Engineering a minibinder against a DUF4376 protein

The target is a DUF4376 domain-containing protein from Pseudomonadaceae, and the sequence used here may represent one domain of it. Its binding site is mostly helical, with small and hydrophobic residues flanked by charged ones.

Target sequence: MNQFIFVETMQALDEPAIRARFPNTMFPTPIEAHHVDELGIVPLVEDELPALQPGEMLSEGDVRLEAGRAVRGWVVNPPSADFWPGQIASRRYDVEVAGIEVGGLHVTTDDRSKTLIAGAAIEAMLDSDYVLRWKSQSGFIDLSASQVIAVASAVRAHVQGCFDREDELLGTLAAGTFEPSMLEEGWPVTA

The starting binder has three helices and 63 residues: SDELEELIERRRRVFAELEATDDDDDEEDAELMRELRALMKEIIERDPDNELYRDMFEQFFGP

This is the structural model for those sequences.
């Protein structure tokens, strides 16, 4: 809607308010800037939207006067305290569950896969003759007890590496040295 | 012992059921995973010399 600023008071006015304030003046419809410029009234426009960084929030800023108009500025607010810890945890989880390669074998590392691998590893530790039929992308393969334990150890190391990196990034956040590009670096290798 | 042997056999059955369950059955998977983890914990506790099993379990699932 068309909005204006009465410069003397910085009060916002719409067309009905202008008509009410100057009842003895015939204004066209719509009221344009040149209709009211001699009355100390200028059109109100919004400033260009600023570029926002991740997690930043926008709120209305102060109104300033420019050549023949009033401009409503913007205030960029910083992210909430929970934003970056949440992004770090989300990235850690994505890497954690992305899968790994162990000796040429792709091993899924989602919660279901980790539970199955742990169960198989306990069996392999109890029975050195254990053979696990593992469902791979290309069909079933047989894993010996020692291979099952090696897979479980690799998954454990992957999970630990993910949480170690998360802890490191949280430390940089607390120290004020965190940069968003760090979310793309330093994670354990996935496959 | 007969008790440990029963736990191992029950673990094997729950493991097979979880392995056979489609990912689309998320609620059933969650129940099977909880049951399997509980059985693994009981088996680990009945073998006091299985420190490696305890370490692996704690890394995957917490104490």
């Amino acid at each position: 809607m068309n909005q204006f600023i009465f410069v003397e008071t910085m009060q916002a006015l719409d067309e009905p308010a202008i008509r009410a304030r100057f009842p003895n003046t015939m204004f066209p419809t719509p009221i344009e800037a040149h209709h009211v410029d001699e009355l100390g009234i200028v059109p109100l426009v919004e400033d260009e939207l600023p570029a926002l960084q991740p997690g930043e929030m926008l709120s209305e800023g102060d109104v300033r006067l420019e050549a023949g108009r009033a401009v409503r500025g913007w205030v960029v607010n910083p992210p909430s305290a929970d934003f970056w810890p949440g992004q770090i945890a989300s990235r850690r989880y994505d890497v954690e569950v992305a899968g790994i390669e162990v000796g040429g074998l792709h091993v899924t590392t989602d919660d279901r896969s980790k539970t199955l691998i742990a169960g198989a590893a306990i069996e392999a530790m109890l029975d050195s003759d254990y053979v696990l039929r593992w469902k791979s992308q290309s069909g079933f393969i047989d894993l010996s007890a020692s291979q099952v334990i090696a897979v479980a150890s690799a998954v454990r190391a992957h999970v630990q590496g993910c949480f170690d990196r998360e802890d490191e990034l949280l430390g940089t956040l607390a120290a004020g040295t965190f940069e968003p590009s760090m979310l793309e670096e330093g994670w354990p290798v996935t496959a | 012992s007969d008790e440990l042997e029963e736990l191992i056999e029950r673990r094997r059955r729950v493991f097979a059921e979880l392995e056979a369950t489609d990912d689309d059955d998320d609620e059933e998977d969650a129940e099977l995973m909880r049951e399997l983890r509980a059985l693994m914990k009981e088996i680990i506790e009945r073998d006091p010399d299985n420190e490696l099993y305890r370490d692996m379990f704690e890394q995957f699932f917490g104490p």

Every structure and every verdict on binding here comes from computation, not from experiment. Each variant is compared with the parent sequence, meaning the best design so far, and its mutations are dropped unless it improves on that parent. All residues cited with numbers above 100 belong to the target, and the rest to the binder.

The first variant has leucine in place of Phe15, in helix 1, and glutamate in place of Asp29, in helix 2. The predicted effect is neutral. Phe15 rests against the target's Leu116, Gly119 and Ala120, whereas leucine meets Gly119 and Glu123. Glutamate preserves the salt bridge to Arg112. The contacts gained and lost appear to balance, and the parent sequence stands.

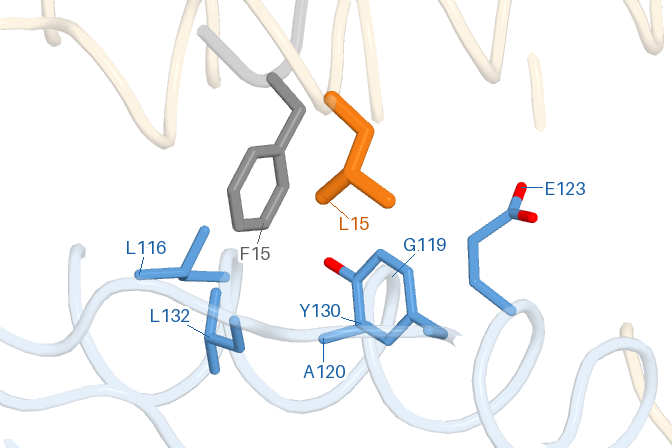
Leucine in place of Phe15, with the old side chain gray, the new one orange, and target residues including Leu116, Gly119 and Glu123 blue. Throughout, dashed lines are the polar contacts of just the one model drawn; the text goes by what most predictions agree on, which may be fewer bonds.

Tryptophan in place of Phe15, together with isoleucine in place of Phe60, gives a poorer predicted binder. In the parent, Phe60 extends from helix 3 to lie among the target's Lys114, Ala118, Val155 and Arg156. The variant cannot be placed reliably on the target, so crowding by tryptophan and poor filling by isoleucine are only possibilities.

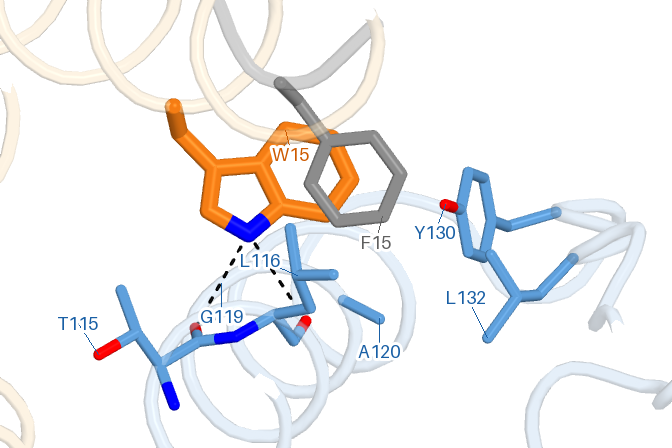
Tryptophan in place of Phe15, with target residues Leu116, Gly119 and Ala120.

With arginine in place of Tyr53, the predicted effect is negative. This helix 3 tyrosine lies against the target's Met125, and no dependable binding geometry emerges for its replacement. A charged side chain is probably a poor substitute for an aromatic ring on this hydrophobic surface.

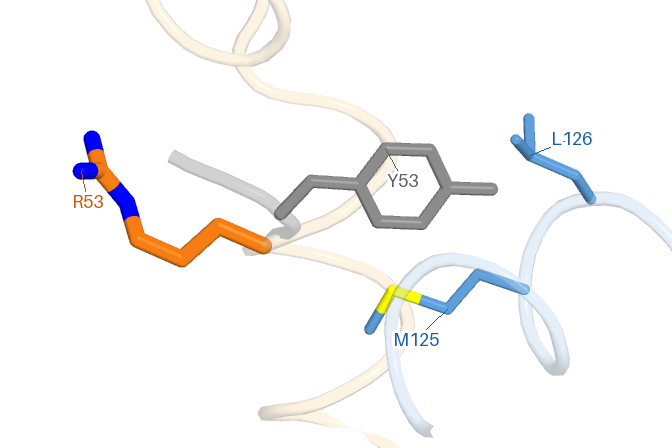
Arginine in place of Tyr53, with target residues Met125 and Leu126.

Histidine in place of Phe15 makes a better predicted binder. The smaller, more polar ring keeps the contact with Leu116 but gives up Gly119 and Ala120. Meanwhile, the binder's Arg11 settles against Gly119 and its Glu19 against Leu116, which suggests that histidine lets helix 1 sit more comfortably along the target. His15 enters the parent sequence.

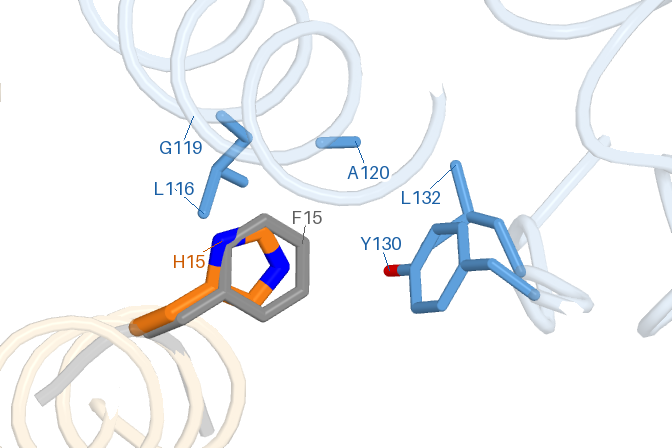
Histidine in place of Phe15, with target residues Leu116, Gly119 and Ala120.

The next variant combines glycine in place of Met33 with histidine in place of Phe60, and its predicted effect is negative. Met33, in helix 2, spans the target's Asp111, Arg112 and Thr115, while glycine only grazes Thr115 and may also weaken the helix. His60 forms a hydrogen bond to the backbone of Ala152 but loses Lys114, Arg156 and Val159. Both mutations remove nonpolar surface, so either could be responsible.

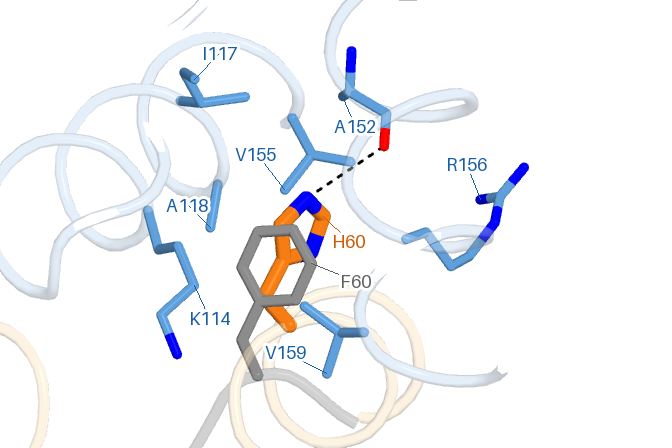
Histidine in place of Phe60, with target residues Ala118, Ala152 and Val155.

Tyrosine in place of Asp29 and glycine in place of Asp55 yield a poorer predicted binder. Tyrosine still touches Arg112 but cannot form the salt bridge. Asp55 has only a marginal contact with Arg156 to lose, so any cost of glycine may lie in making helix 3 more flexible. The two effects cannot be separated.

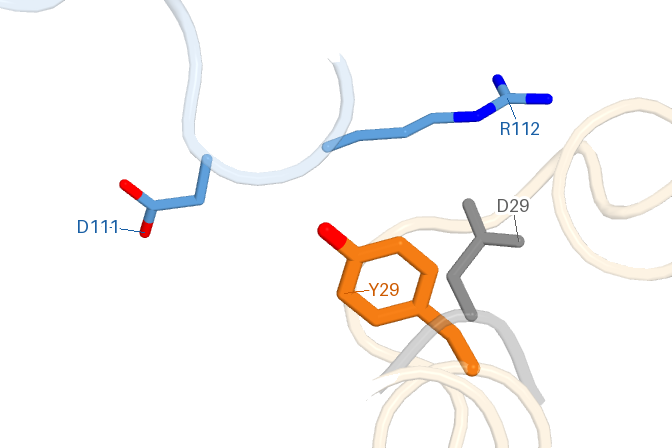
Tyrosine in place of Asp29, with target residues Asp111 and Arg112.

When arginine in place of His15 accompanies glutamate in place of Leu18, the predicted effect is strongly negative. Both original helix 1 residues contact the target's Leu116, and Leu18 also holds Arg112 through side-chain contact and a backbone hydrogen bond. No trustworthy complex is obtained, plausibly because charged groups now face a hydrophobic patch.

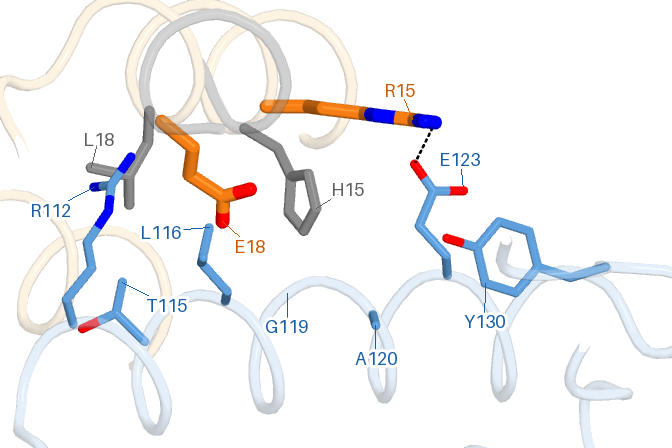
Arginine in place of His15 and glutamate in place of Leu18, with target residues Arg112, Leu116 and Gly119.

Lysine in place of Leu18, with no other mutation, produces a far poorer predicted binder. Its position on the target is uncertain, but the loss can be assigned to one residue. Lysine has the same backbone groups as leucine, so the likely trouble is a positive charge beside hydrophobic Leu116 and like-charged Arg112.

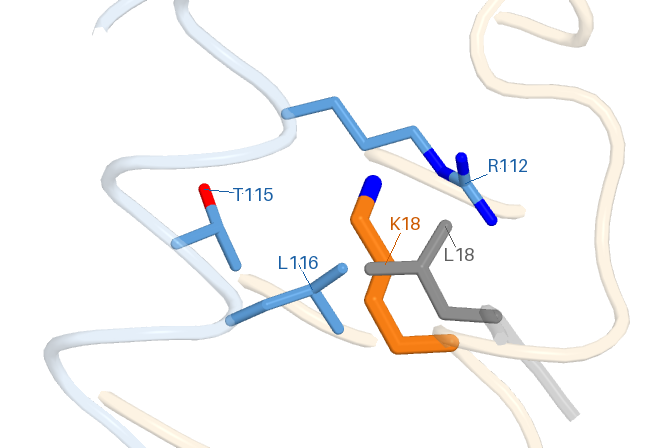
Lysine in place of Leu18, with target residues Arg112, Thr115 and Leu116.

For asparagine in place of both Asp29 and Phe61, the predicted effect is positive. Asn29 lies against Arg112 and exchanges the salt bridge for a hydrogen bond. In helix 3, Asn61 gives up the ring's contacts with Thr115 and Ala118. Elsewhere, His15 reaches Gly119 and Leu52 gains Ile122 and Leu126, although Arg11 leaves Gly119 and Ile8 leaves Leu126. This redistribution may explain the gain, but neither mutation can be credited alone. Both are carried forward.

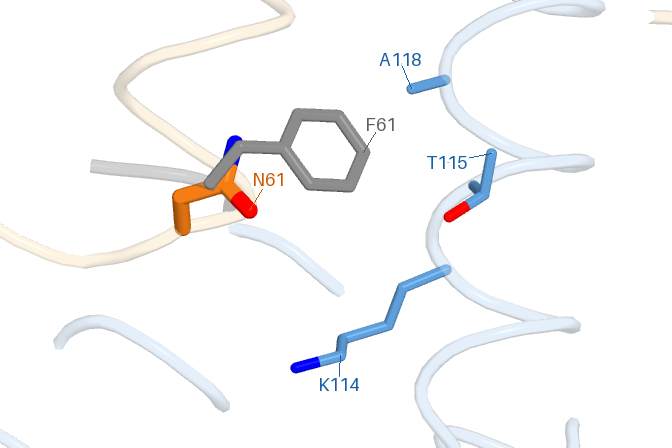
Asparagine in place of Phe61, with target residues Lys114, Thr115 and Ala118.

A variant with histidine in place of Met33 and isoleucine in place of Leu52 is a much poorer predicted binder. Histidine forms hydrogen bonds to Thr115 and the backbone of Asp111, but loses methionine's contact with Arg112. Isoleucine, in helix 3, touches the same Ile122, Met125 and Leu126 as leucine, while Met40 parts from Ile122. The new hydrogen bonds seem not to compensate for a poorer fit, though either mutation may contribute.

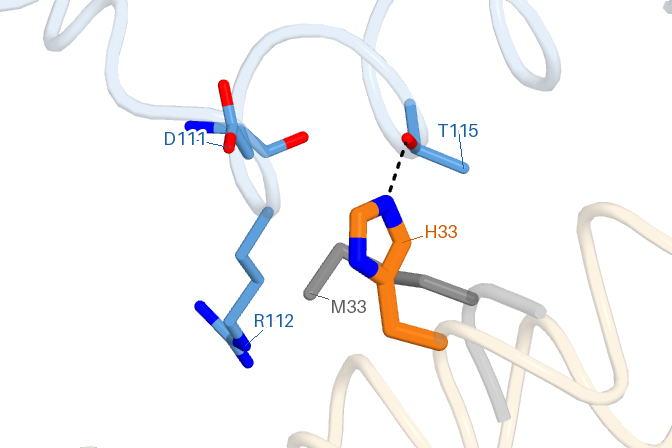
Histidine in place of Met33, with target residues Asp111, Arg112 and Thr115.

Tyrosine in place of Arg11, paired with glutamate in place of Leu18, has a strongly negative predicted effect. In the parent, Arg11 links helix 1 to Glu123 by a salt bridge, and Leu18 covers Thr115 and Leu116. The variant has no reliable bound structure. Losing the bridge may matter, but the result also fits the other charged replacements of Leu18.

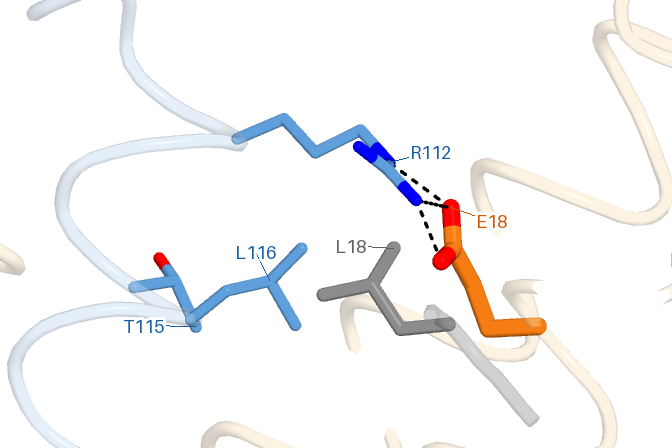
Glutamate in place of Leu18, with target residues Arg112, Thr115 and Leu116.

Glutamine in place of Asn29 and alanine in place of Met33 make a far poorer predicted binder. Glutamine retains the hydrogen bond to Arg112, but alanine scarcely reaches Arg112 or Thr115, and Leu18 loses its backbone bond to Arg112. Shortening the methionine is the likelier cause, although it is not tested alone.

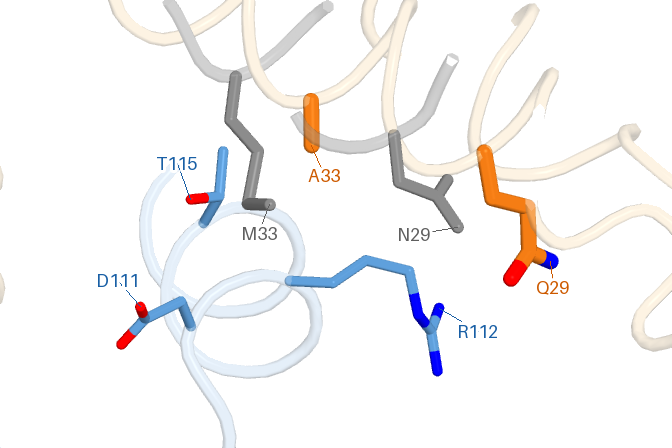
Glutamine in place of Asn29 and alanine in place of Met33, with target residues Asp111, Arg112 and Thr115.

With valine in place of Gly62, the predicted effect is negative. Glycine, in the loop after helix 3, only brushes the target's Phe163, and valine finds no lasting partner. The binder shifts, restoring Arg11's contacts with Gly119 but separating Leu18 from Thr115 and the Thr21 backbone from Arg112. Glycine may permit a backbone shape that branched valine resists.

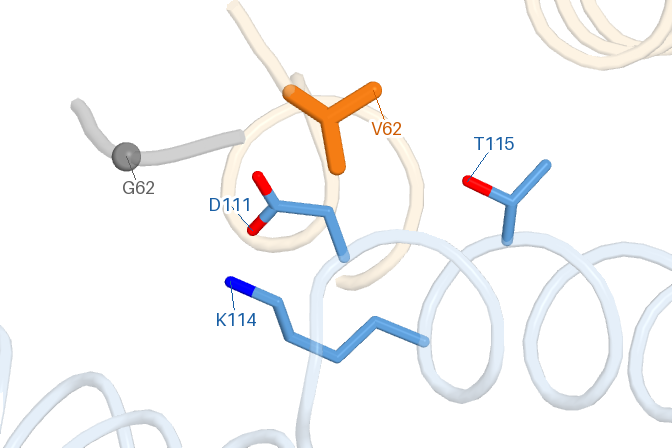
Valine in place of Gly62, with the parent overlaid on the variant's pose beside target residues Asp111, Lys114 and Thr115.

Isoleucine in place of Glu19, with glutamine in place of Tyr53, gives a much poorer predicted binder. Ile19, in helix 1, keeps the backbone hydrogen bond to Arg112 and adds contact with Leu116. Glutamine, however, only skims the patch where tyrosine rests on Ile122, and Thr21 loses its bond to Arg112. Given the earlier result with arginine at position 53, removal of the ring is a reasonable suspect.

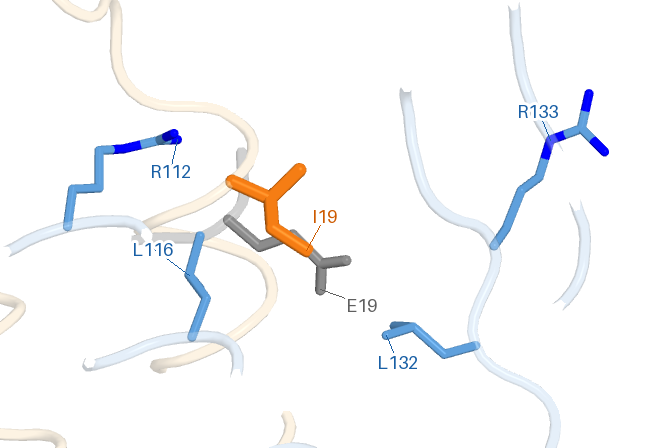
Isoleucine in place of Glu19, with target residues Arg112, Leu116 and Leu132.

Alanine in place of Arg46 and glycine in place of Gln59 have a positive predicted effect. Position 46, in helix 2, has no persistent target contact before or after. In helix 3, Gln59 leans on Arg156, whereas glycine hardly meets Arg156 or Val159. The contacts do not explain the improvement. Both mutations join the parent sequence.

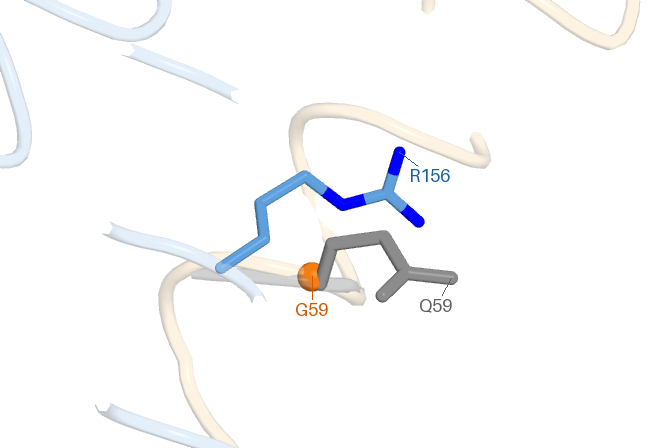
Glycine in place of Gln59, with target residue Arg156.

The best design overall therefore carries His15, Asn29, Ala46, Gly59 and Asn61. It is a far better predicted binder than the starting design, and its interface is modelled with confidence.

Final sequence: SDELEELIERRRRVHAELEATDDDDDEENAELMRELRALMKEIIEADPDNELYRDMFEGFNGP

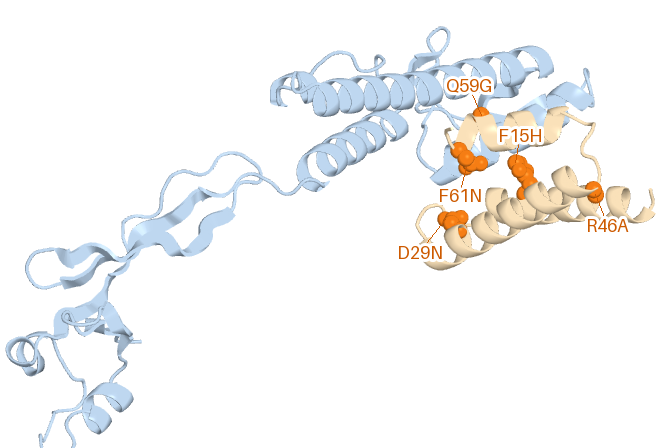
The final complex, with the target pale blue, the binder pale orange, and side chains that differ from the start as orange spheres.

Against this target, the predictions favor hydrophobic contact along the site, with polar partners for its charged residues. The binder's Leu18 covers Thr115 and Leu116, Met33 spans Asp111, Arg112 and Thr115, and Phe60 sits between the helices bearing Ala118 and Val155. Met40, Leu52, Tyr53 and Met56 gather around Ile122. The target's Arg112 is held by Asp23, Asn29 and the backbone of binder residues 18, 19 and 21, while its Glu123 pairs with Arg11 and Arg12.

The clearest predicted preferences, each isolated by a single mutation, are histidine over phenylalanine at position 15, leucine over lysine at 18, tyrosine over arginine at 53 and glycine over valine at 62. Support for a long nonpolar side chain at 33 and phenylalanine at 60 comes only from double mutations. Likewise, Asn29 with Asn61, and Ala46 with Gly59, are favored only as pairs. The predictions argue against charge at position 18 or loss of the ring at 53 and, more tentatively, against short or polar replacements for Met33.